Mutating a nanobody against a Schistosoma thioredoxin domain-containing protein

Target, the thioredoxin domain-containing protein or possibly one domain of it: MNIRVILCERCGPCKILGPRLENIMKSYMNSVLLAKVDVDQLDTVAEKYKIKVVPTVISIKNGKEIERFEGAKEEEFIRRKIEYVLAHNG

Starting nanobody, numbered sequentially along the chain: QVQLQESGGGLVQAGGSLRLSCAVSGSDFYLPQSGWYRQAPGKQREFVASISSGGSTKYRDSVKGRFTISRDNAKNTVYLQMNSLKPEDTAVYYCNAIVADSPYSAPAYLYWGQGTQVTVSS

Predicted starting complex, target first:
Amino acid sequence: MNIRVILCERCGPCKILGPRLENIMKSYMNSVLLAKVDVDQLDTVAEKYKIKVVPTVISIKNGKEIERFEGAKEEEFIRRKIEYVLAHNG
Amino acid sequence: QVQLQESGGGLVQAGGSLRLSCAVSGSDFYLPQSGWYRQAPGKQREFVASISSGGSTKYRDSVKGRFTISRDNAKNTVYLQMNSLKPEDTAVYYCNAIVADSPYSAPAYLYWGQGTQVTVSS
């Protein structure tokens, strides 16, 4: 399972989510790969995933988008989304 | 609600210069980051330059030293000064902006302009 995070590292609103995701990923190191994508590299990612909001978090399983959320969500919300995707059978 | 309008494109000979402008209009918004992308026929849109509200800049390697991004916060306008232009710089240039309702709000919204043509003849 891959999680791609599209964020603006130089923007205040996005600075909260990155570290929060990194801490959460410690609980899922064997199941989940985290990839952070800067908004300055949106040319390919933005077109593929229709990105309109930052931060956007996209959960991908077996090459397919399963779930996404927008904004700097709280830890419990993020953990519920990860568990949903891990349990998802494509 | 928020609109981006590019201007300043045109036809120029190799070695020449152009200055692109991107005016961001709307009410009561903040611009954490703005940038320029370009797309040549048959190619994918590619990053050119970006500038944050704090003035931090990034550039595509192939334009470093030739292009300069700047912003006028009072006018909510972003500029791209393009010097030493080459035929391979020929493209439609798009500005984009990350727009927020407050300095600390997340999410922030990504807007794109309609594009301005830059043509560099040899």

All structures and effects on binding described here were computer predictions, not measurements.

The first mutant carried arginine in place of Lys58 in CDR2 and serine in place of Pro107 in CDR3. The lysine had formed salt bridges with the target's Asp38 and Asp40, and the proline had rested on its Val53 and Gly71. The mutant outperformed the starting design in silico and became the running best. Arg58 kept those bridges and also reached the target's Glu9, despite lying near its positively charged Arg10. Ser107 made only glancing contact, while the binder's Ala106 gained a backbone hydrogen bond with the target's Ala72. Arginine's broad charged tip plausibly suited the acidic cluster, but either mutation could have supplied the gain.

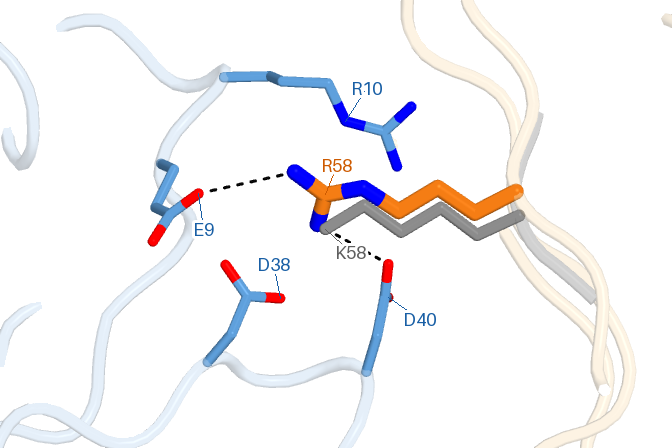
Arginine in place of Lys58 beside the target's Glu9, Arg10, Asp38 and Asp40, with the old side chain gray, the new one orange and target residues blue. Only one of the repeated predictions is pictured each time, with dashes for its possible hydrogen bonds; the description keeps to bonds found in a majority of the models.

Next, arginine went in place of both Ser50 in CDR2 and Ile98 in CDR3. The serine had hydrogen-bonded to the target's Arg10 and Asp40, and the isoleucine had lain against its Cys8, Cys11 and Val54. This mutant underperformed the running best by a wide margin in silico. It could not be placed reliably on the target, perhaps because long charged side chains fitted neither a tight polar site nor a hydrophobic patch.

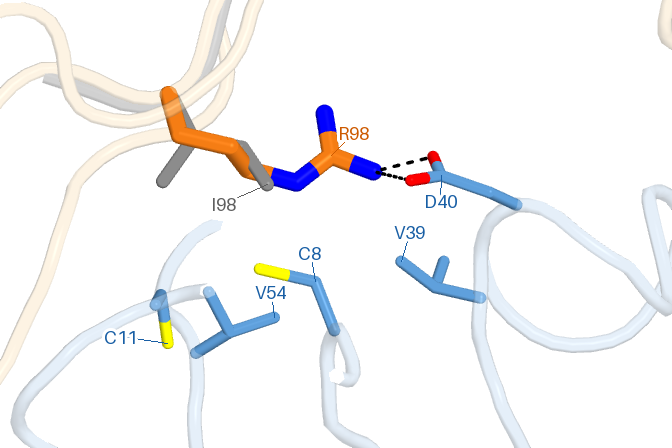
Arginine in place of Ile98, with the target's Cys8, Cys11, Val39, Asp40 and Val54.

Another mutant had phenylalanine in place of Tyr109 and serine in place of Leu110, both in CDR3. The tyrosine had leaned on the target's Val53, while the leucine had met its Lys52 through packing and a backbone hydrogen bond. A much weaker binder was expected, and no dependable binding arrangement emerged. Losing leucine's hydrophobic bulk seemed a likelier cause than losing tyrosine's hydroxyl, though the two were not separated.

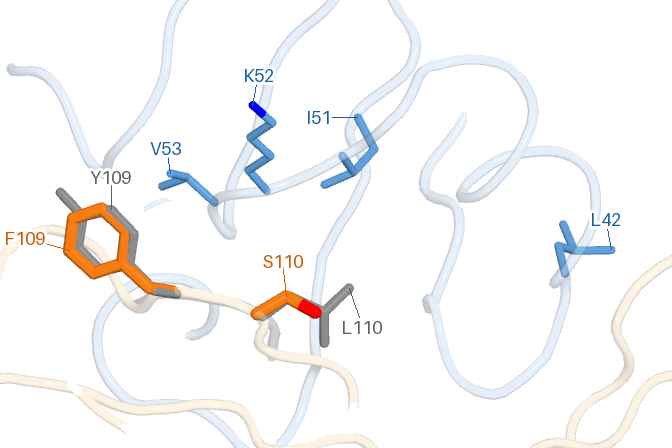
Phenylalanine in place of Tyr109 and serine in place of Leu110, with the target's Leu42, Ile51, Lys52 and Val53.

Aspartate in place of Arg58 was paired with isoleucine in place of Ala108 in CDR3. The arginine had bridged the target's Glu9, Asp38 and Asp40, and the alanine's backbone had hydrogen-bonded to that of its Val54. In silico, the pair underperformed badly. The complex was too uncertain to read, but aspartate may have been repelled by the acidic cluster, and isoleucine may have crowded the backbone pairing.

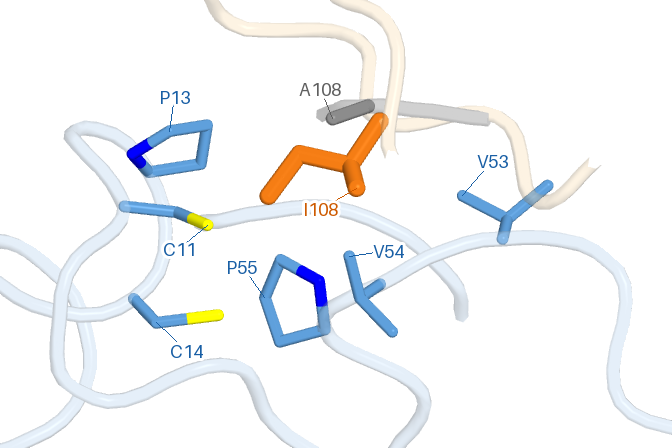
Isoleucine in place of Ala108, overlaid on the earlier design's pose, with the target's Cys11, Pro13, Cys14, Val53, Val54 and Pro55.

Glutamate was then tried in place of Ser56, a CDR2 residue that had hydrogen-bonded to the target's Arg10 through both backbone and side chain. The mutant was expected to bind about as well as the running best, which was retained. Glu56 kept the backbone bond and lay against Arg10 without forming a salt bridge, suggesting that the side chain mattered little.

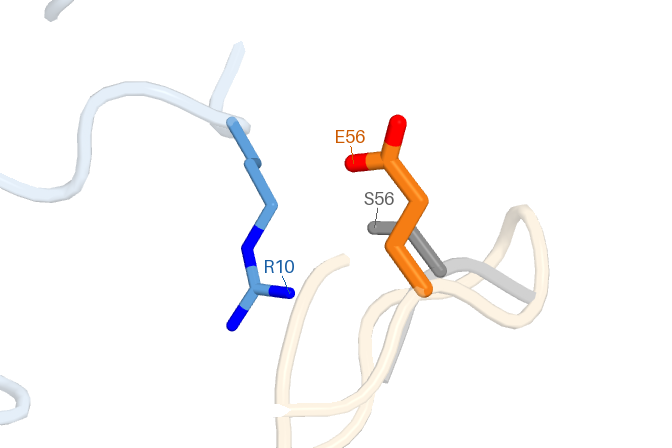
Glutamate in place of Ser56, with the target's Arg10.

Tyrosine in place of Ile51 in CDR2 came with leucine in place of Ser107. The isoleucine had only grazed the target's Arg10, and the serine had brushed the surface around its Val53 and Gly71. Performance in silico was essentially unchanged. Tyr51 made no lasting contact, while Leu107 settled against Val53 and Gly71, so filling that space apparently offered little.

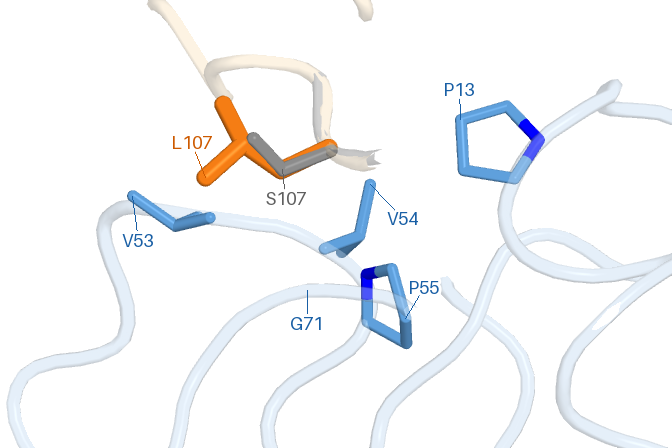
Leucine in place of Ser107, with the target's Pro13, Val53, Val54, Pro55 and Gly71.

Glutamate in place of Tyr109 removed the ring that had rested on the target's Val53. Predicted binding stayed about level. Glu109 only skimmed the target's Lys52 and Val53, which implied that the aromatic contact was dispensable.

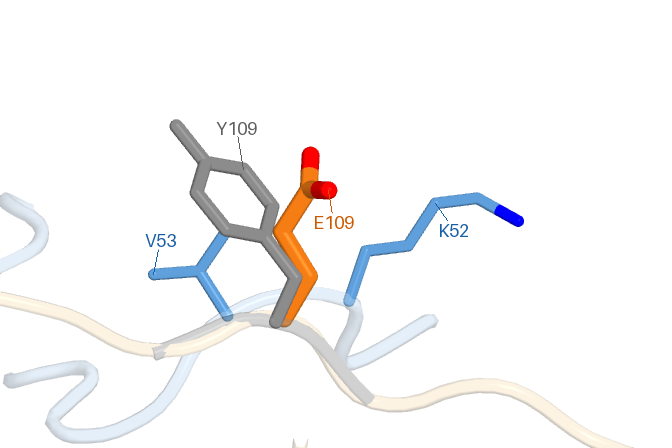
Glutamate in place of Tyr109, with the target's Lys52 and Val53.

The next mutant combined threonine in place of Ile98 with valine in place of Ala106 in CDR3. The isoleucine had covered the target's Cys8, Cys11 and Val54, and the alanine had bonded to the backbone of its Ala72. This was expected to be a weaker binder. Val106 preserved the backbone bond, but Thr98 reached only Val54. The smaller, more polar threonine probably left the cysteines uncovered, although valine may also have contributed.

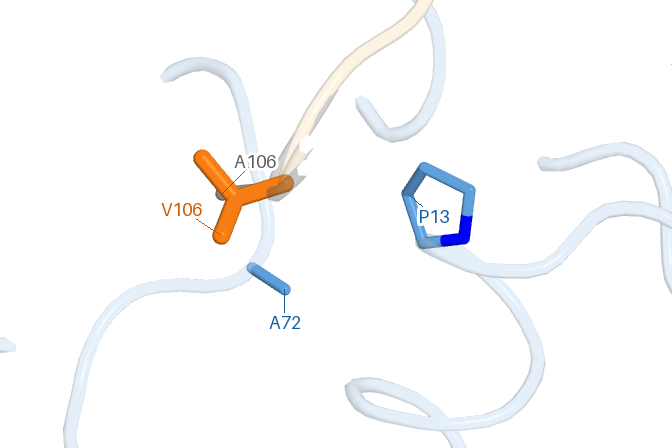
Valine in place of Ala106, with the target's Pro13 and Ala72.

Aspartate went in place of Ser52, which had sat in CDR2 against the target's Arg10. The mutant matched the running best in silico without displacing it. Asp52 still touched Arg10 but formed no salt bridge, and the binder's Ser56 lost its side-chain bond to that arginine. The added charge seemed to buy nothing.

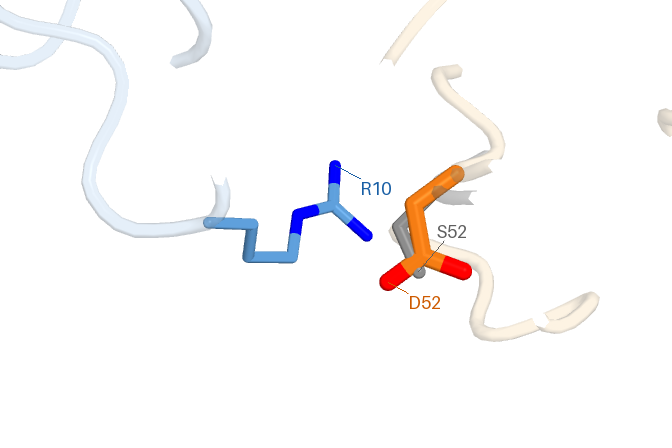
Aspartate in place of Ser52, with the target's Arg10.

Alanine in place of Ser107 was tested with isoleucine in place of Leu110. The serine had been in loose contact around the target's Val53, and the leucine had lain against its Lys52 and bonded to that residue's backbone. Expected to be a stronger binder, this mutant became the running best. Ala107 remained loosely engaged and Ile110 kept the same interactions, so the contacts did not explain the gain.

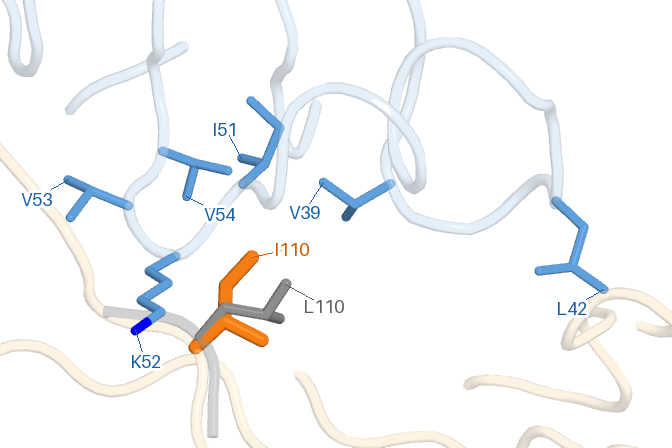
Isoleucine in place of Leu110, with the target's Val39, Leu42, Ile51, Lys52, Val53 and Val54.

Arginine in place of Ser56 was combined with glutamine in place of Arg58. The serine had hydrogen-bonded to the target's Arg10, and the arginine had paired with its Glu9, Asp38 and Asp40. The mutant underperformed in silico. Arg56 put a positive charge beside Arg10 and lost the hydrogen bonds, while Gln58 traded the salt bridges for a hydrogen bond to the target's Gln41. The binder's framework Tyr37 gained a bond to the Asp40 backbone, but the poorer charge match probably outweighed it.

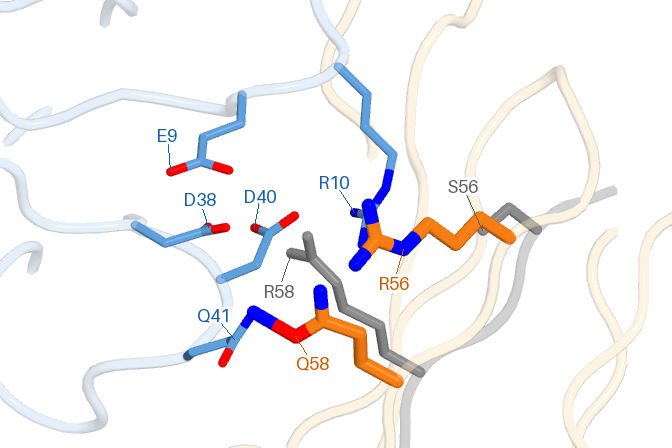
Arginine in place of Ser56 and glutamine in place of Arg58, with the target's Glu9, Arg10, Asp38, Asp40 and Gln41.

In CDR1, phenylalanine was put in place of Pro32, which had touched the target's Cys11. This mutant outperformed the running best in silico and took its place. Phe32 spread across the target's Cys11, Gly12 and Pro13, part of the thioredoxin Cys-Gly-Pro-Cys motif. The broad ring likely buried more of this nonpolar surface than proline could.

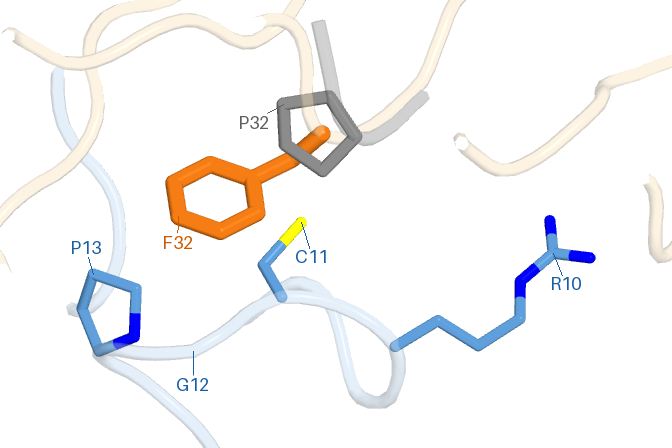
Phenylalanine in place of Pro32, with the target's Arg10, Cys11, Gly12 and Pro13.

Glycine in place of Ser56 removed the hydroxyl that had bonded to the target's Arg10. No real change in binding was expected. Gly56 retained the backbone bond to Arg10, again suggesting that the main chain did the useful work.

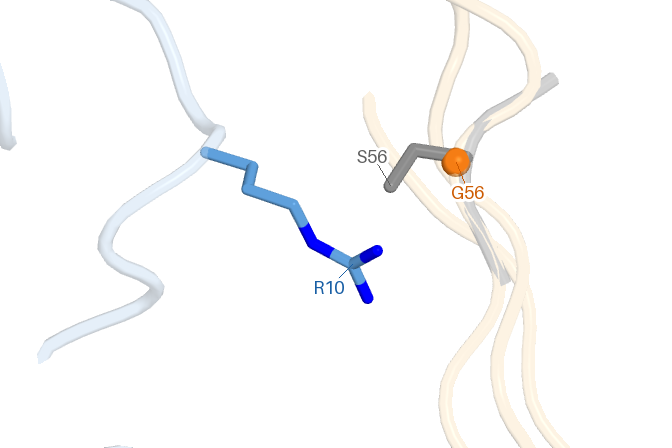
Glycine in place of Ser56, with the target's Arg10.

Glutamate was next put in place of Ala108, whose backbone had paired with the target's Val54. The result was expected to be a far weaker binder. The backbone bond survived, but Glu108 pressed against the target's Cys11 and Pro13, and the binder's Phe32 lost its contacts with Cys11, Gly12 and Pro13. The larger, charged side chain appeared to have pushed the ring off its nonpolar seat.

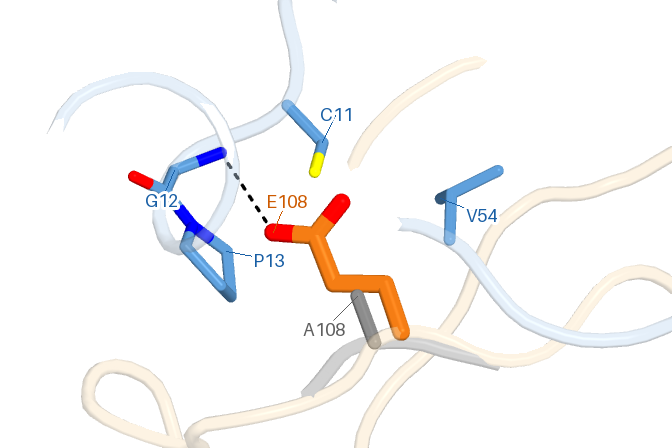
Glutamate in place of Ala108, with the target's Cys11, Gly12, Pro13 and Val54.

Histidine went in place of Ser50, the hydrogen-bonding partner of the target's Arg10 and Asp40. In silico, it underperformed the running best. His50 held on to Asp40 but not Arg10. The binder's Gln33 and the backbone of its Ser56 also lost their bonds to Arg10, and its Arg58 let go of the target's Glu9. The ring was probably too bulky for this close-knit polar network.

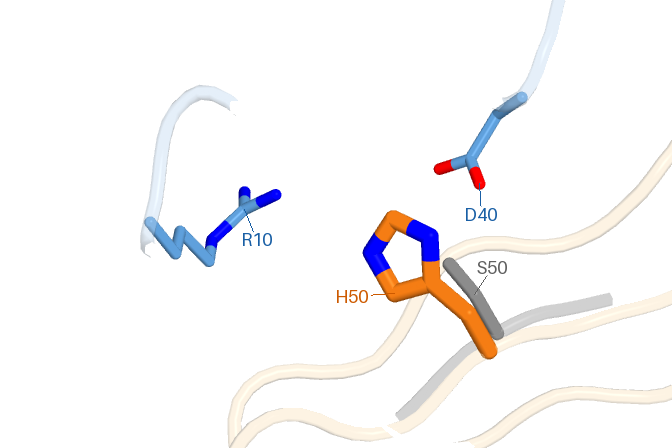
Histidine in place of Ser50, with the target's Arg10 and Asp40.

Another mutant had arginine in place of Ser52 and lysine in place of Tyr109, residues that had touched the target's Arg10 and Val53, respectively. It was expected to be a weaker binder. Arg52 gained a salt bridge with the target's Asp38 but crowded Arg10 with like charge, and the binder's Gln33, Ser50 and Ser56 each lost a bond to Arg10. Lys109 made only faint contact. Since position 109 had tolerated glutamate, Arg52 was the likelier cause, though lysine's charge near the target's Lys52 could also have hurt.

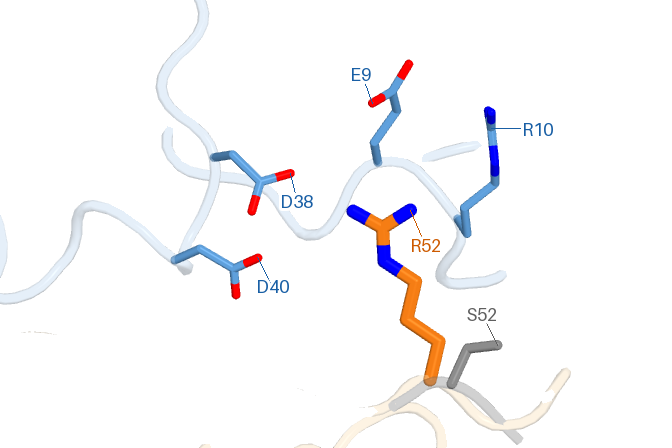
Arginine in place of Ser52, with the target's Glu9, Arg10, Asp38 and Asp40.

Tyrosine in place of Arg58 was tried with glutamine in place of Tyr109. The arginine had engaged the target's acidic cluster, and the old tyrosine its Val53. This combination underperformed in silico. Tyr58 lay against the target's Arg10 and Gln41, Gln109 hardly reached the surface, and the binder's Tyr37 gained a hydrogen bond to the target's Asp40. As with the other replacements of Arg58, the missing salt bridges offered a plausible explanation.

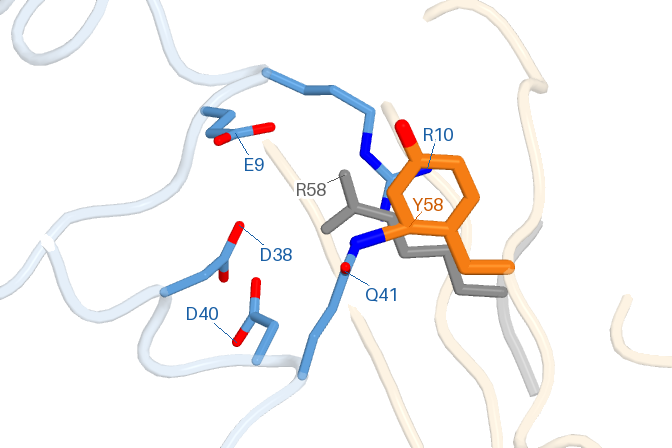
Tyrosine in place of Arg58, with the target's Glu9, Arg10, Asp38, Asp40 and Gln41.

Aspartate in place of Tyr104 in CDR3 accompanied leucine in place of Ile110. The tyrosine had made no stable contact, and the isoleucine had held the target's Lys52 by packing and backbone bonding. Expected binding was about the same, and the running best stood. Asp104 stayed unengaged and Leu110 kept the Lys52 interactions, suggesting that either branched hydrophobic residue served.

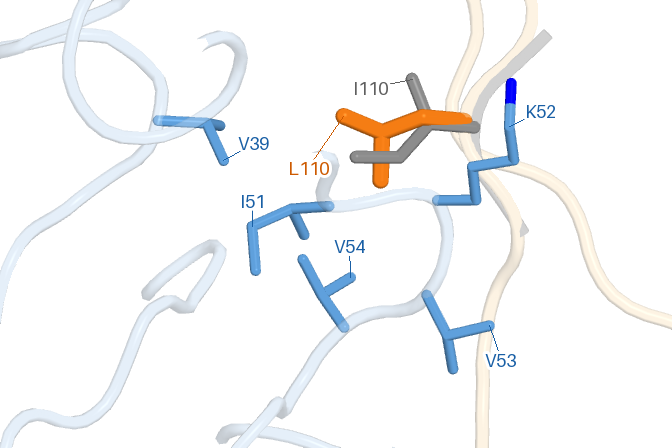
Leucine in place of Ile110, with the target's Val39, Ile51, Lys52, Val53 and Val54.

Glutamate in place of Gln33 in CDR1 was paired with asparagine in place of Pro103 in CDR3. The glutamine had touched the target's Cys8 and hydrogen-bonded to its Arg10 and Asp40, while the proline had brushed its Gly12. A weaker binder was expected. Glu33 formed a salt bridge with Arg10 but sat close to the negative Asp40, and Asn103 made no lasting contact. A neutral amide probably suited a site between opposite charges better, although losing proline may also have loosened the loop.

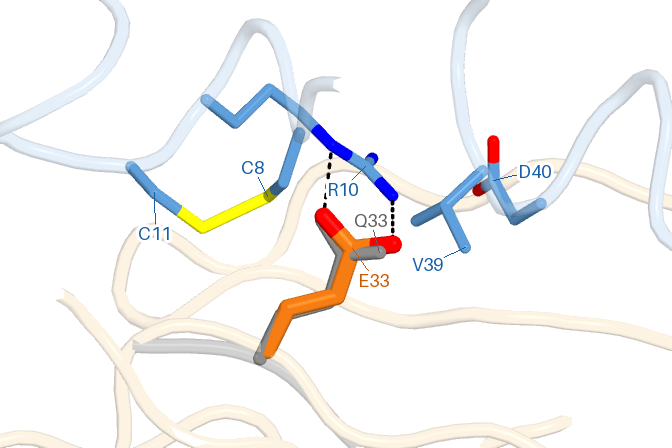
Glutamate in place of Gln33, with the target's Cys8, Arg10, Cys11, Val39 and Asp40.

The best design overall was the mutant that introduced Phe32, which also carried Arg58, Ala107 and Ile110. It far outperformed the starting nanobody in silico, with a confidently predicted interface.

Its sequence: QVQLQESGGGLVQAGGSLRLSCAVSGSDFYLFQSGWYRQAPGKQREFVASISSGGSTRYRDSVKGRFTISRDNAKNTVYLQMNSLKPEDTAVYYCNAIVADSPYSAAAYIYWGQGTQVTVSS

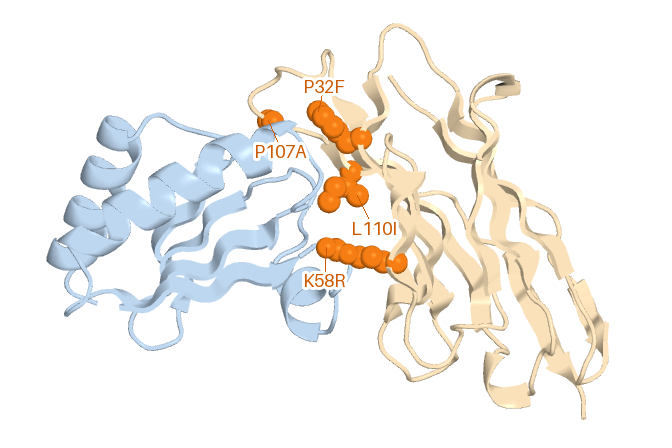
The whole final complex, with the target pale blue, the binder pale orange and side chains that differ from the start as orange spheres.

Against this target, the predictions favored covering the nonpolar surface around its cysteines, with an aromatic ring at binder position 32 over Cys11, Gly12 and Pro13, and isoleucine at 98 against Cys8, Cys11 and Val39. At the target's charged patch, they favored arginine at 58 for Glu9, Asp38 and Asp40, with neutral glutamine at 33 and small serine at 50 linking Arg10 and Asp40. The binder's framework Tyr37 and Phe47 supported this region. In CDR3, the backbones at 106, 108 and 110 paired with the target's Ala72, Val54 and Lys52, and the preferred side chains were alanine at 108 and isoleucine or leucine at 110.

Binder positions 56, 104, 107 and 109 appeared more forgiving. The predictions disfavored bulk at 50 and 108, most clearly, and also went against mutants with polar residues at 98 or 110, no positive charge at 58, glutamate at 33, or arginine at 50, 52 or 56 beside the target's Arg10, although those lessons came from paired mutations.